Reading the interface of a nanobody design

The starting design is a 115-residue nanobody, modelled with its three CDR loops against a dinitrogenase iron-molybdenum cofactor biosynthesis domain-containing protein.

Target: MAKKIIIPVENQNGLEAKLAGHFGRAPYFAVIEMEENGELVSLKTVANFDEHFGGRGHAHDNILSEKPDIIIVYGMGPRGLASMAEAGVLVLKAQGNTVQEVLAAFRENKLEVIAEGCDHGHHCH

Starting nanobody: QVQLVESGGALVQPGGSLRLSCAASGFTVSRAYMRWYRQAPGKEREWVAGMNIVTGSPSYEDSVKGRFTISRDDARNTVYLQMNSLKPEDTAVYYCNVAGARSYWGQGTQVTVSS

Predicted structure:
Amino acid sequence: MAKKIIIPVENQNGLEAKLAGHFGRAPYFAVIEMEENGELVSLKTVANFDEHFGGRGHAHDNILSEKPDIIIVYGMGPRGLASMAEAGVLVLKAQGNTVQEVLAAFRENKLEVIAEGCDHGHHCH
Amino acid sequence: QVQLVESGGALVQPGGSLRLSCAASGFTVSRAYMRWYRQAPGKEREWVAGMNIVTGSPSYEDSVKGRFTISRDDARNTVYLQMNSLKPEDTAVYYCNVAGARSYWGQGTQVTVSS
């Protein structure tokens, strides 16, 4: 069963796209489907037109309409984390500079969870 | 209700083996980000092993590679940690963890490796 992974990116360079520093202000999102054997069965890039309007909630709504299982970012603010928690979306802290590097770290289970109400890295209470 | 219950901790001699179990309820382990952590006295809790949420592939902290094996039994909804070639520095409380929007932890099981 494939899982859908979303990564905010600066451009449309597929696996070589550089990660954006902020989820809500990213110009694009990489939308990735990964099978249980680790193969990518889909990689597409969608524009974040919410970045152009300055409206909050539109980027989150558009991304949640993609029904992701996992979002991988350098960081996310408390309201974004609350939205992902309500939607059942796992948020992981990115390691690496490109989609390819981040997915490699993901496959090796090197990425830490970012969770609402937990600021101490490896555990939540 | 999400619940994790570890078992199998014991006193063992150096070089011995032990299998820890983490029985889960309230969710399906095959669809979750399951991990093992440990905490030695006076030290911070450290990651030991995990299973990739998409592929199920195991990964390990460097000091346990080749000695520890994480696995799961989907029929029993249980995750295991097989620990071989145990050393005194493996002495710790071992915790099962499921990652998600909230992290959940078991209460831990004590492993003591001493002669």

Numbering is sequential along each chain. The binder's CDR2 hydrogen-bonds to target F106, E108 and N109. In CDR1, Y33 rests against target L90 and V113, while in CDR3, A99 meets target V113 and A101 meets target A85.

All structures and binding outcomes here are computer predictions, not measurements. Each variant mutates the best binder so far, called the template, and is compared with it.

How does G to T at position 100 affect complex formation? It is predicted to favour it, and the variant becomes the template. This CDR3 residue only grazes target L90 and its surroundings, before and after. Elsewhere, binder Y33 gains a hydrogen bond to the target's L111 backbone, and binder R102 a salt bridge to target E116. Threonine, less flexible than glycine, may help indirectly by shaping the loop.

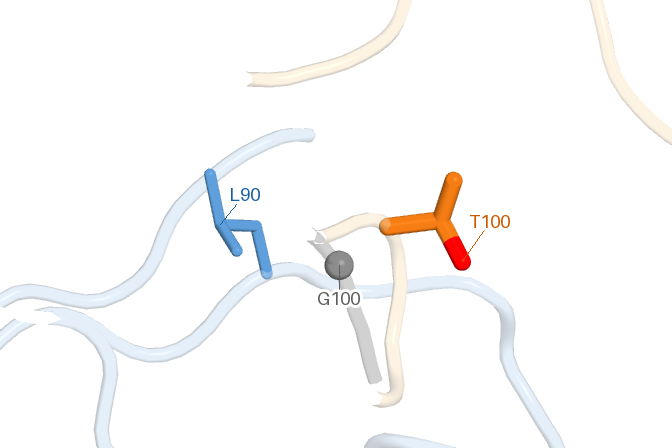
G to T at position 100 beside target L90, with the old side chain gray, the new one orange and target residues blue. These views use one predicted model apiece and draw its polar contacts as dashes; the text follows the consensus of the predictions, so the two can differ.

Do Y to V at position 33 and P to S at position 58 make a better binder? No, a poorer one is predicted. Valine still meets target L90 and V113 but loses L92 and, lacking a hydroxyl, the bond to L111. Position 58 in CDR2 brushes target N109 either way, so the lost tyrosine is the likelier cause.

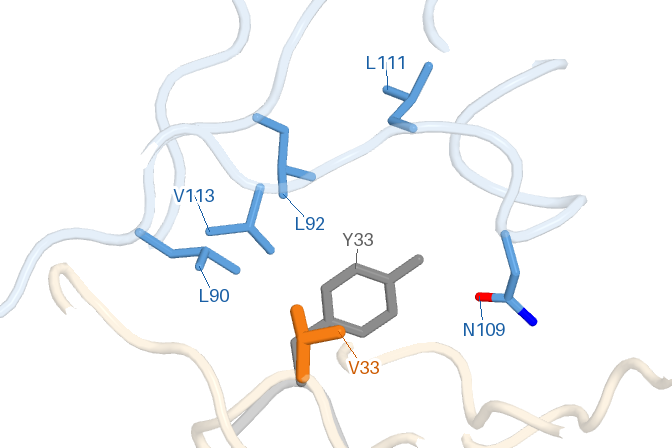
Y to V at position 33, with target L90, L92, L111 and V113.

Does a variant with I to P at position 53 and R to Y at position 102 at least match the template? Yes, it is predicted to surpass it by far, and both mutations are kept. Proline preserves CDR2's nonpolar contact with target F106. Y102 trades the salt bridge for contact with target A85, and binder Y33 now also lies against target N109. A stiffer CDR2 may help, but neither mutation can be credited alone.

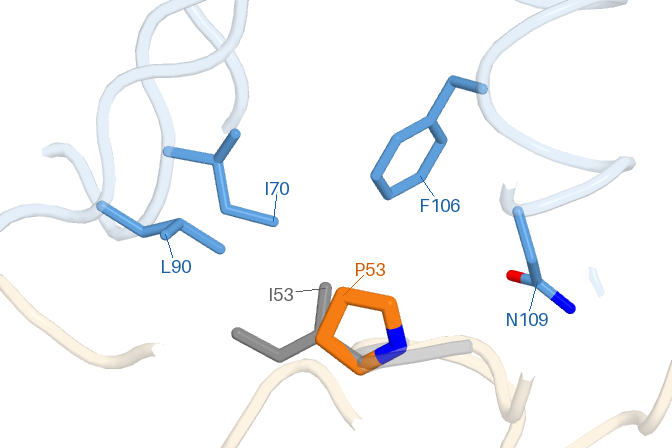
I to P at position 53, with target I70, L90, F106 and N109.

Which way, if any, do R to Y at position 35 and S to T at position 57 move binding? Sharply downward in the prediction, with no reliable placement of the binder. In the template, R35 of CDR1 bonds to the target's L111 backbone and pairs with target E112, a charge that tyrosine cannot balance. S57 binds target N109 through its backbone, which threonine's branch might disturb.

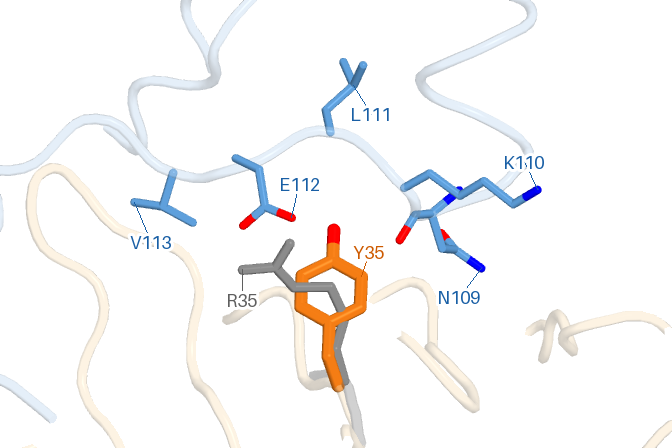
R to Y at position 35, overlaid on the template's pose, with target N109 to V113.

What happens to complex formation with Y to N at position 33, R to V at position 35 and N to I at position 97? It is predicted to be strongly disfavoured, leaving the binder's position uncertain. Asparagine is probably too short to span target L90, L92 and V113, and valine cannot pair with target E112. Binder N97 in CDR3 has no lasting target contact to lose.

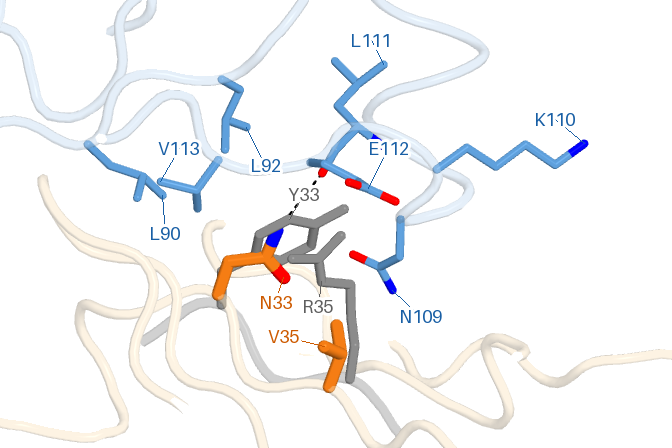
Y to N at position 33 and R to V at position 35, with target L90, L92 and N109 to V113.

Is the binder better with R to H at position 31 and G to L at position 50? No, it is predicted to be far poorer, with no dependable complex. Histidine should ease the repulsion between R31 in CDR1 and target K3. However, binder G50 sits close enough to bond to target N109 through its backbone, and leucine may not fit there.

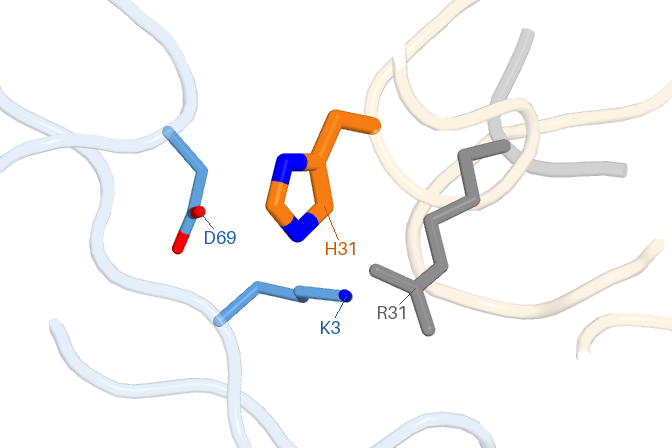
R to H at position 31, with target K3 and D69.

Can a variant with Y to D at position 33, R to Y at position 35 and N to Q at position 52 equal the template? No, it is predicted to fall far short and finds no settled position. Aspartate brings charge to a nonpolar patch, and the salt bridge to target E112 goes. Glutamine's extra length may also misalign the hydrogen bonds from binder N52 to target F106 and N109.

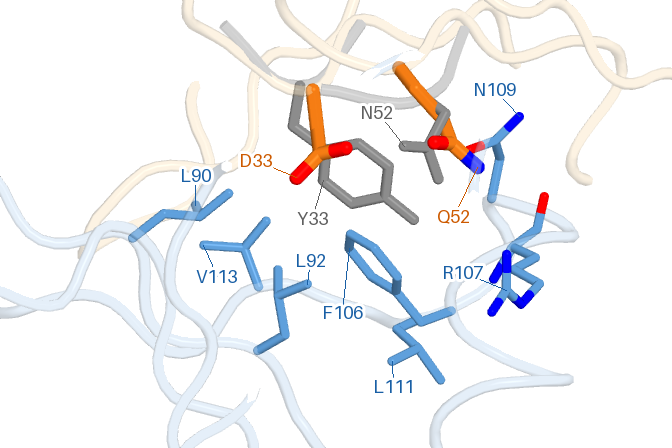
Y to D at position 33 and N to Q at position 52, overlaid on the template's pose, with target L90, F106, N109 and L111.

Where does binding go with Y to L at position 33, A to I at position 99 and T to L at position 100? Predicted binding drops steeply, and the modelled complex is unreliable. Leucine lacks the hydroxyl of binder Y33, which now bonds to the target backbone at N109 and L111. The larger CDR3 side chains, though nonpolar, may crowd target V113 and L90.

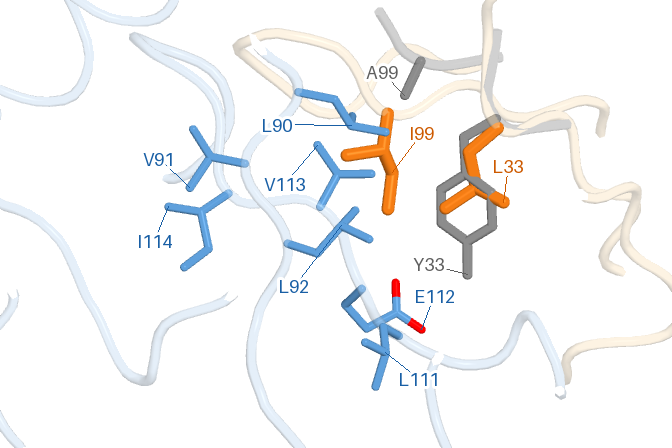
Y to L at position 33 and A to I at position 99, overlaid on the template's pose, with target L90, L92, L111 and V113.

How does the complex fare with R to G at position 31, M to I at position 34 and A to G at position 101? Its formation is predicted to be favoured, and all three mutations enter the template. G31 removes the positive charge near target K3, a plausible benefit. Binder position 34 has no stable target contact either way. G101 touches target A85 and G88 more lightly than alanine does, while binder Y33 adds contact with target L111. The individual contributions are unresolved.

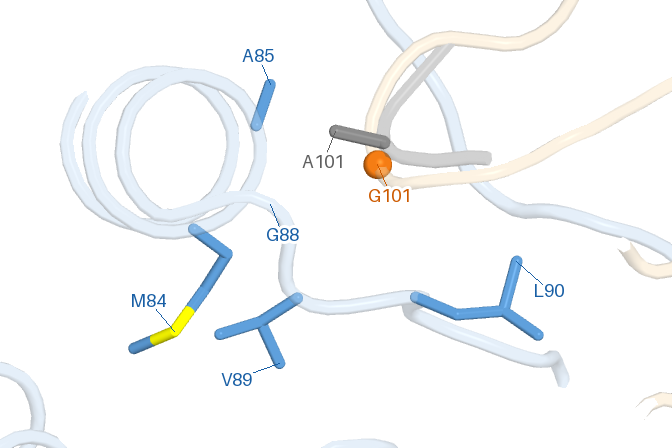
A to G at position 101, with target A85, G88, V89 and L90.

Do Y to L at position 33, V to E at position 54 and G to W at position 101 improve the binder? No, it is predicted to be much poorer and cannot be placed with confidence. Besides the loss of tyrosine's hydrogen bonds, glutamate puts charge where binder V54 nestles against target M34 and F106, although target K3 is nearby. Tryptophan may also be too bulky beside target G88.

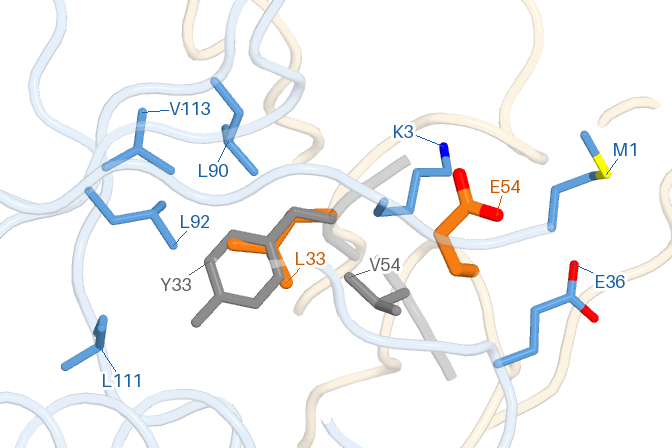
Y to L at position 33 and V to E at position 54, overlaid on the template's pose, with target K3, E36, L90 and V113.

Does a binder with P to Y at position 58, A to R at position 99 and S to Y at position 103 keep up with the template? No, it is predicted to fall well behind, without a credible binding position. Arginine is long and charged where alanine fits against target V113. The tyrosines add bulk where the old residues only skim target N109 and the surface around A115.

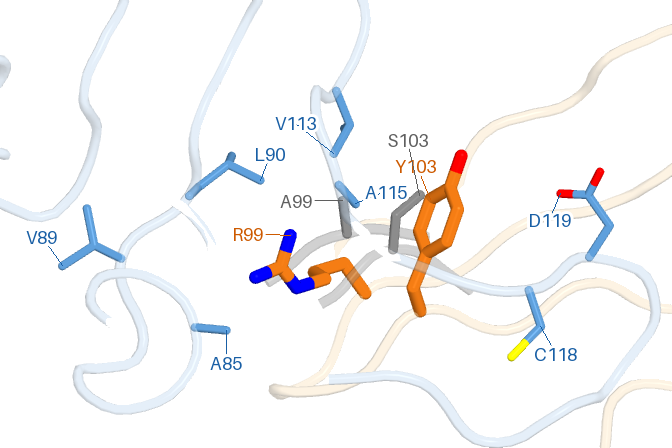
S to Y at position 103 and A to R at position 99, with target L90, V113, A115 and C118.

In what direction do Y to L at position 33 and R to S at position 35 shift binding? Downward, the model predicts. Leucine retains only target L90 and V113, and serine gives up the salt bridge to E112. Binder Y37, G50 and S59 also lose hydrogen bonds to target E112, N109 and E108 respectively. Despite small gains elsewhere, the polar network appears to loosen.

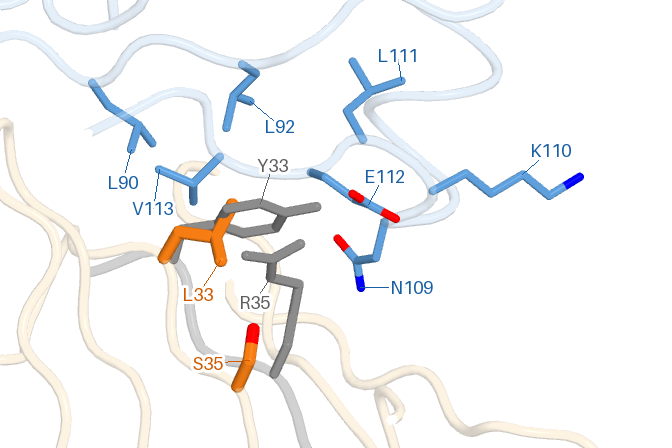
Y to L at position 33 and R to S at position 35, with target L90, L92 and N109 to V113.

What does Y to D at position 102 do to complex formation? It is predicted to leave it about the same, so the template stays. Tyrosine lies against target A85, C124 and H125, whereas aspartate just brushes A85. Binder framework residue W47 gains contact with target K110. The ring at 102 seems dispensable.

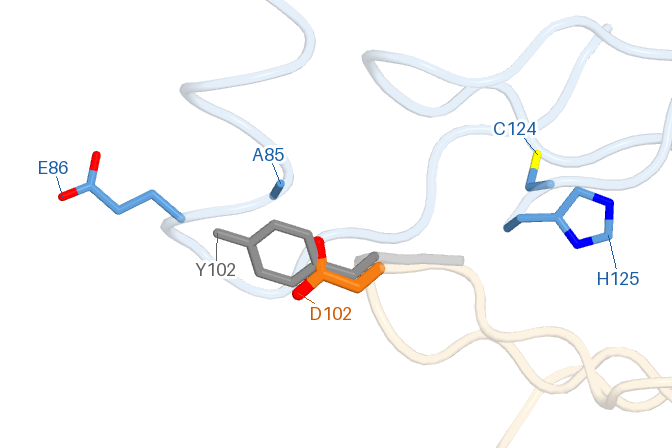
Y to D at position 102, with target A85, E86, C124 and H125.

Is the variant with P to D at position 53, T to K at position 55 and S to R at position 103 a better binder? No, it is predicted to be far poorer, with no trustworthy arrangement. Aspartate probably suits target L90 and F106 badly. Lysine might pair with target E36, which binder T55 touches, but arginine brings another charge near nonpolar target V113 and A115.

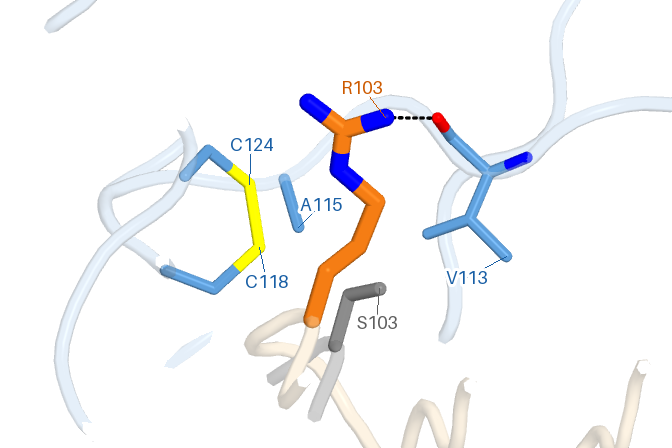
S to R at position 103, with target V113, A115, C118 and C124.

Is the binder at least as good with P to I at position 53, T to G at position 100 and Y to R at position 102? Yes, it is predicted roughly to match the template, which is retained. Isoleucine covers target L90 and F106 as proline does, position 100 remains a light contact, and arginine regains target E116. These reversals undo earlier gainful mutations at little apparent cost, which the contacts do not fully explain.

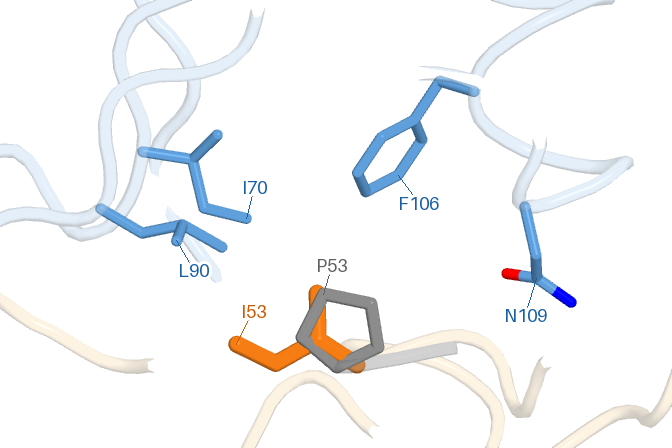
P to I at position 53, with target I70, L90, F106 and N109.

How does binding respond to R to Y at position 35, G to H at position 50 and Y to W at position 104? It is predicted to fall heavily, and the binder's placement becomes doubtful. Target E112 loses its positive partner, and histidine may crowd target N109. Tryptophan also enlarges the CDR3 ring lying against target C118 and C124.

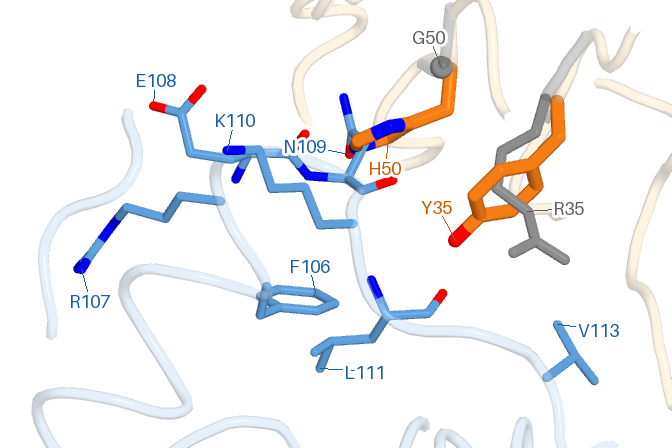
R to Y at position 35 and G to H at position 50, overlaid on the template's pose, with target F106 to L111.

What follows for complex formation from V to A at position 54, T to S at position 55 and A to K at position 99? It is predicted to be strongly disfavoured, with no convincing complex. The smaller CDR2 side chains probably cover less of target M34, F106 and E36, while lysine brings length and charge against target V113.

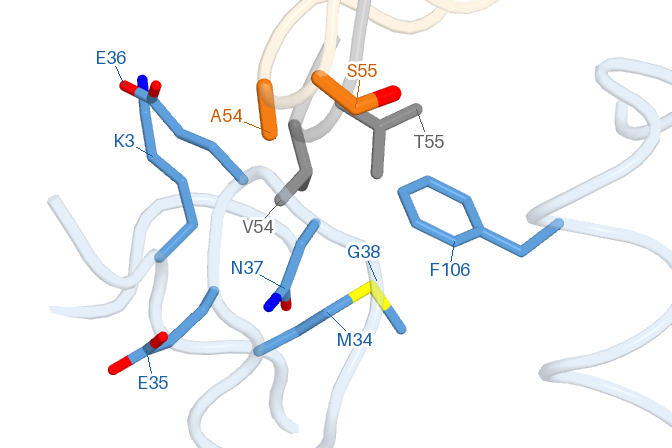
V to A at position 54 and T to S at position 55, overlaid on the template's pose, with target K3, M34, E36 and F106.

The best design overall carries G31, I34, P53, T100, G101 and Y102. It has a confidently modelled interface and is predicted to bind far better than the start.

Final nanobody: QVQLVESGGALVQPGGSLRLSCAASGFTVSGAYIRWYRQAPGKEREWVAGMNPVTGSPSYEDSVKGRFTISRDDARNTVYLQMNSLKPEDTAVYYCNVATGYSYWGQGTQVTVSS

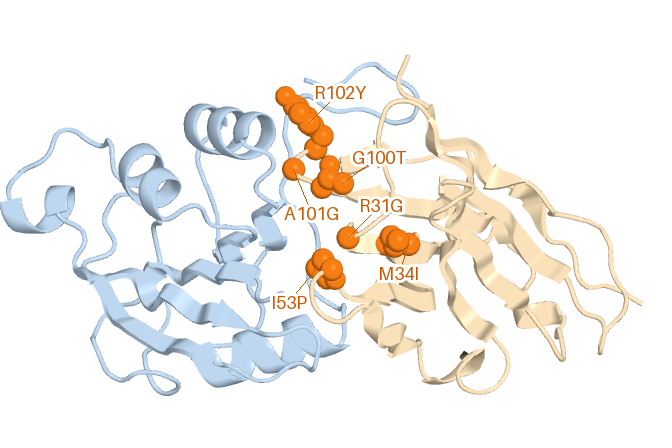
The final complex, with the target pale blue, the binder pale orange and side chains that differ from the start as orange spheres.

The predictions favour a binder that grips the target's N109 to V113 loop and covers the nonpolar surface beside it. Binder Y33 does both, with its ring against target L90, L92 and V113 and hydrogen bonds to the loop backbone. Binder R35 and framework Y37 engage target E112, while G50, N52, S57 and S59 hydrogen-bond to target N109. Nonpolar side chains suit the contacts with target F106: proline or isoleucine at 53 and valine at 54. Small residues appear to suit binder positions 50, 99, 101 and 103, and an uncharged one position 31, while 102 tolerates varied chemistry.

The predictions argue against replacing Y33 or R35, adding bulk at 50 or 99, and placing charge at 53, 54 or 99. These mutations always come with others, so each warning is an inference from the combinations tried.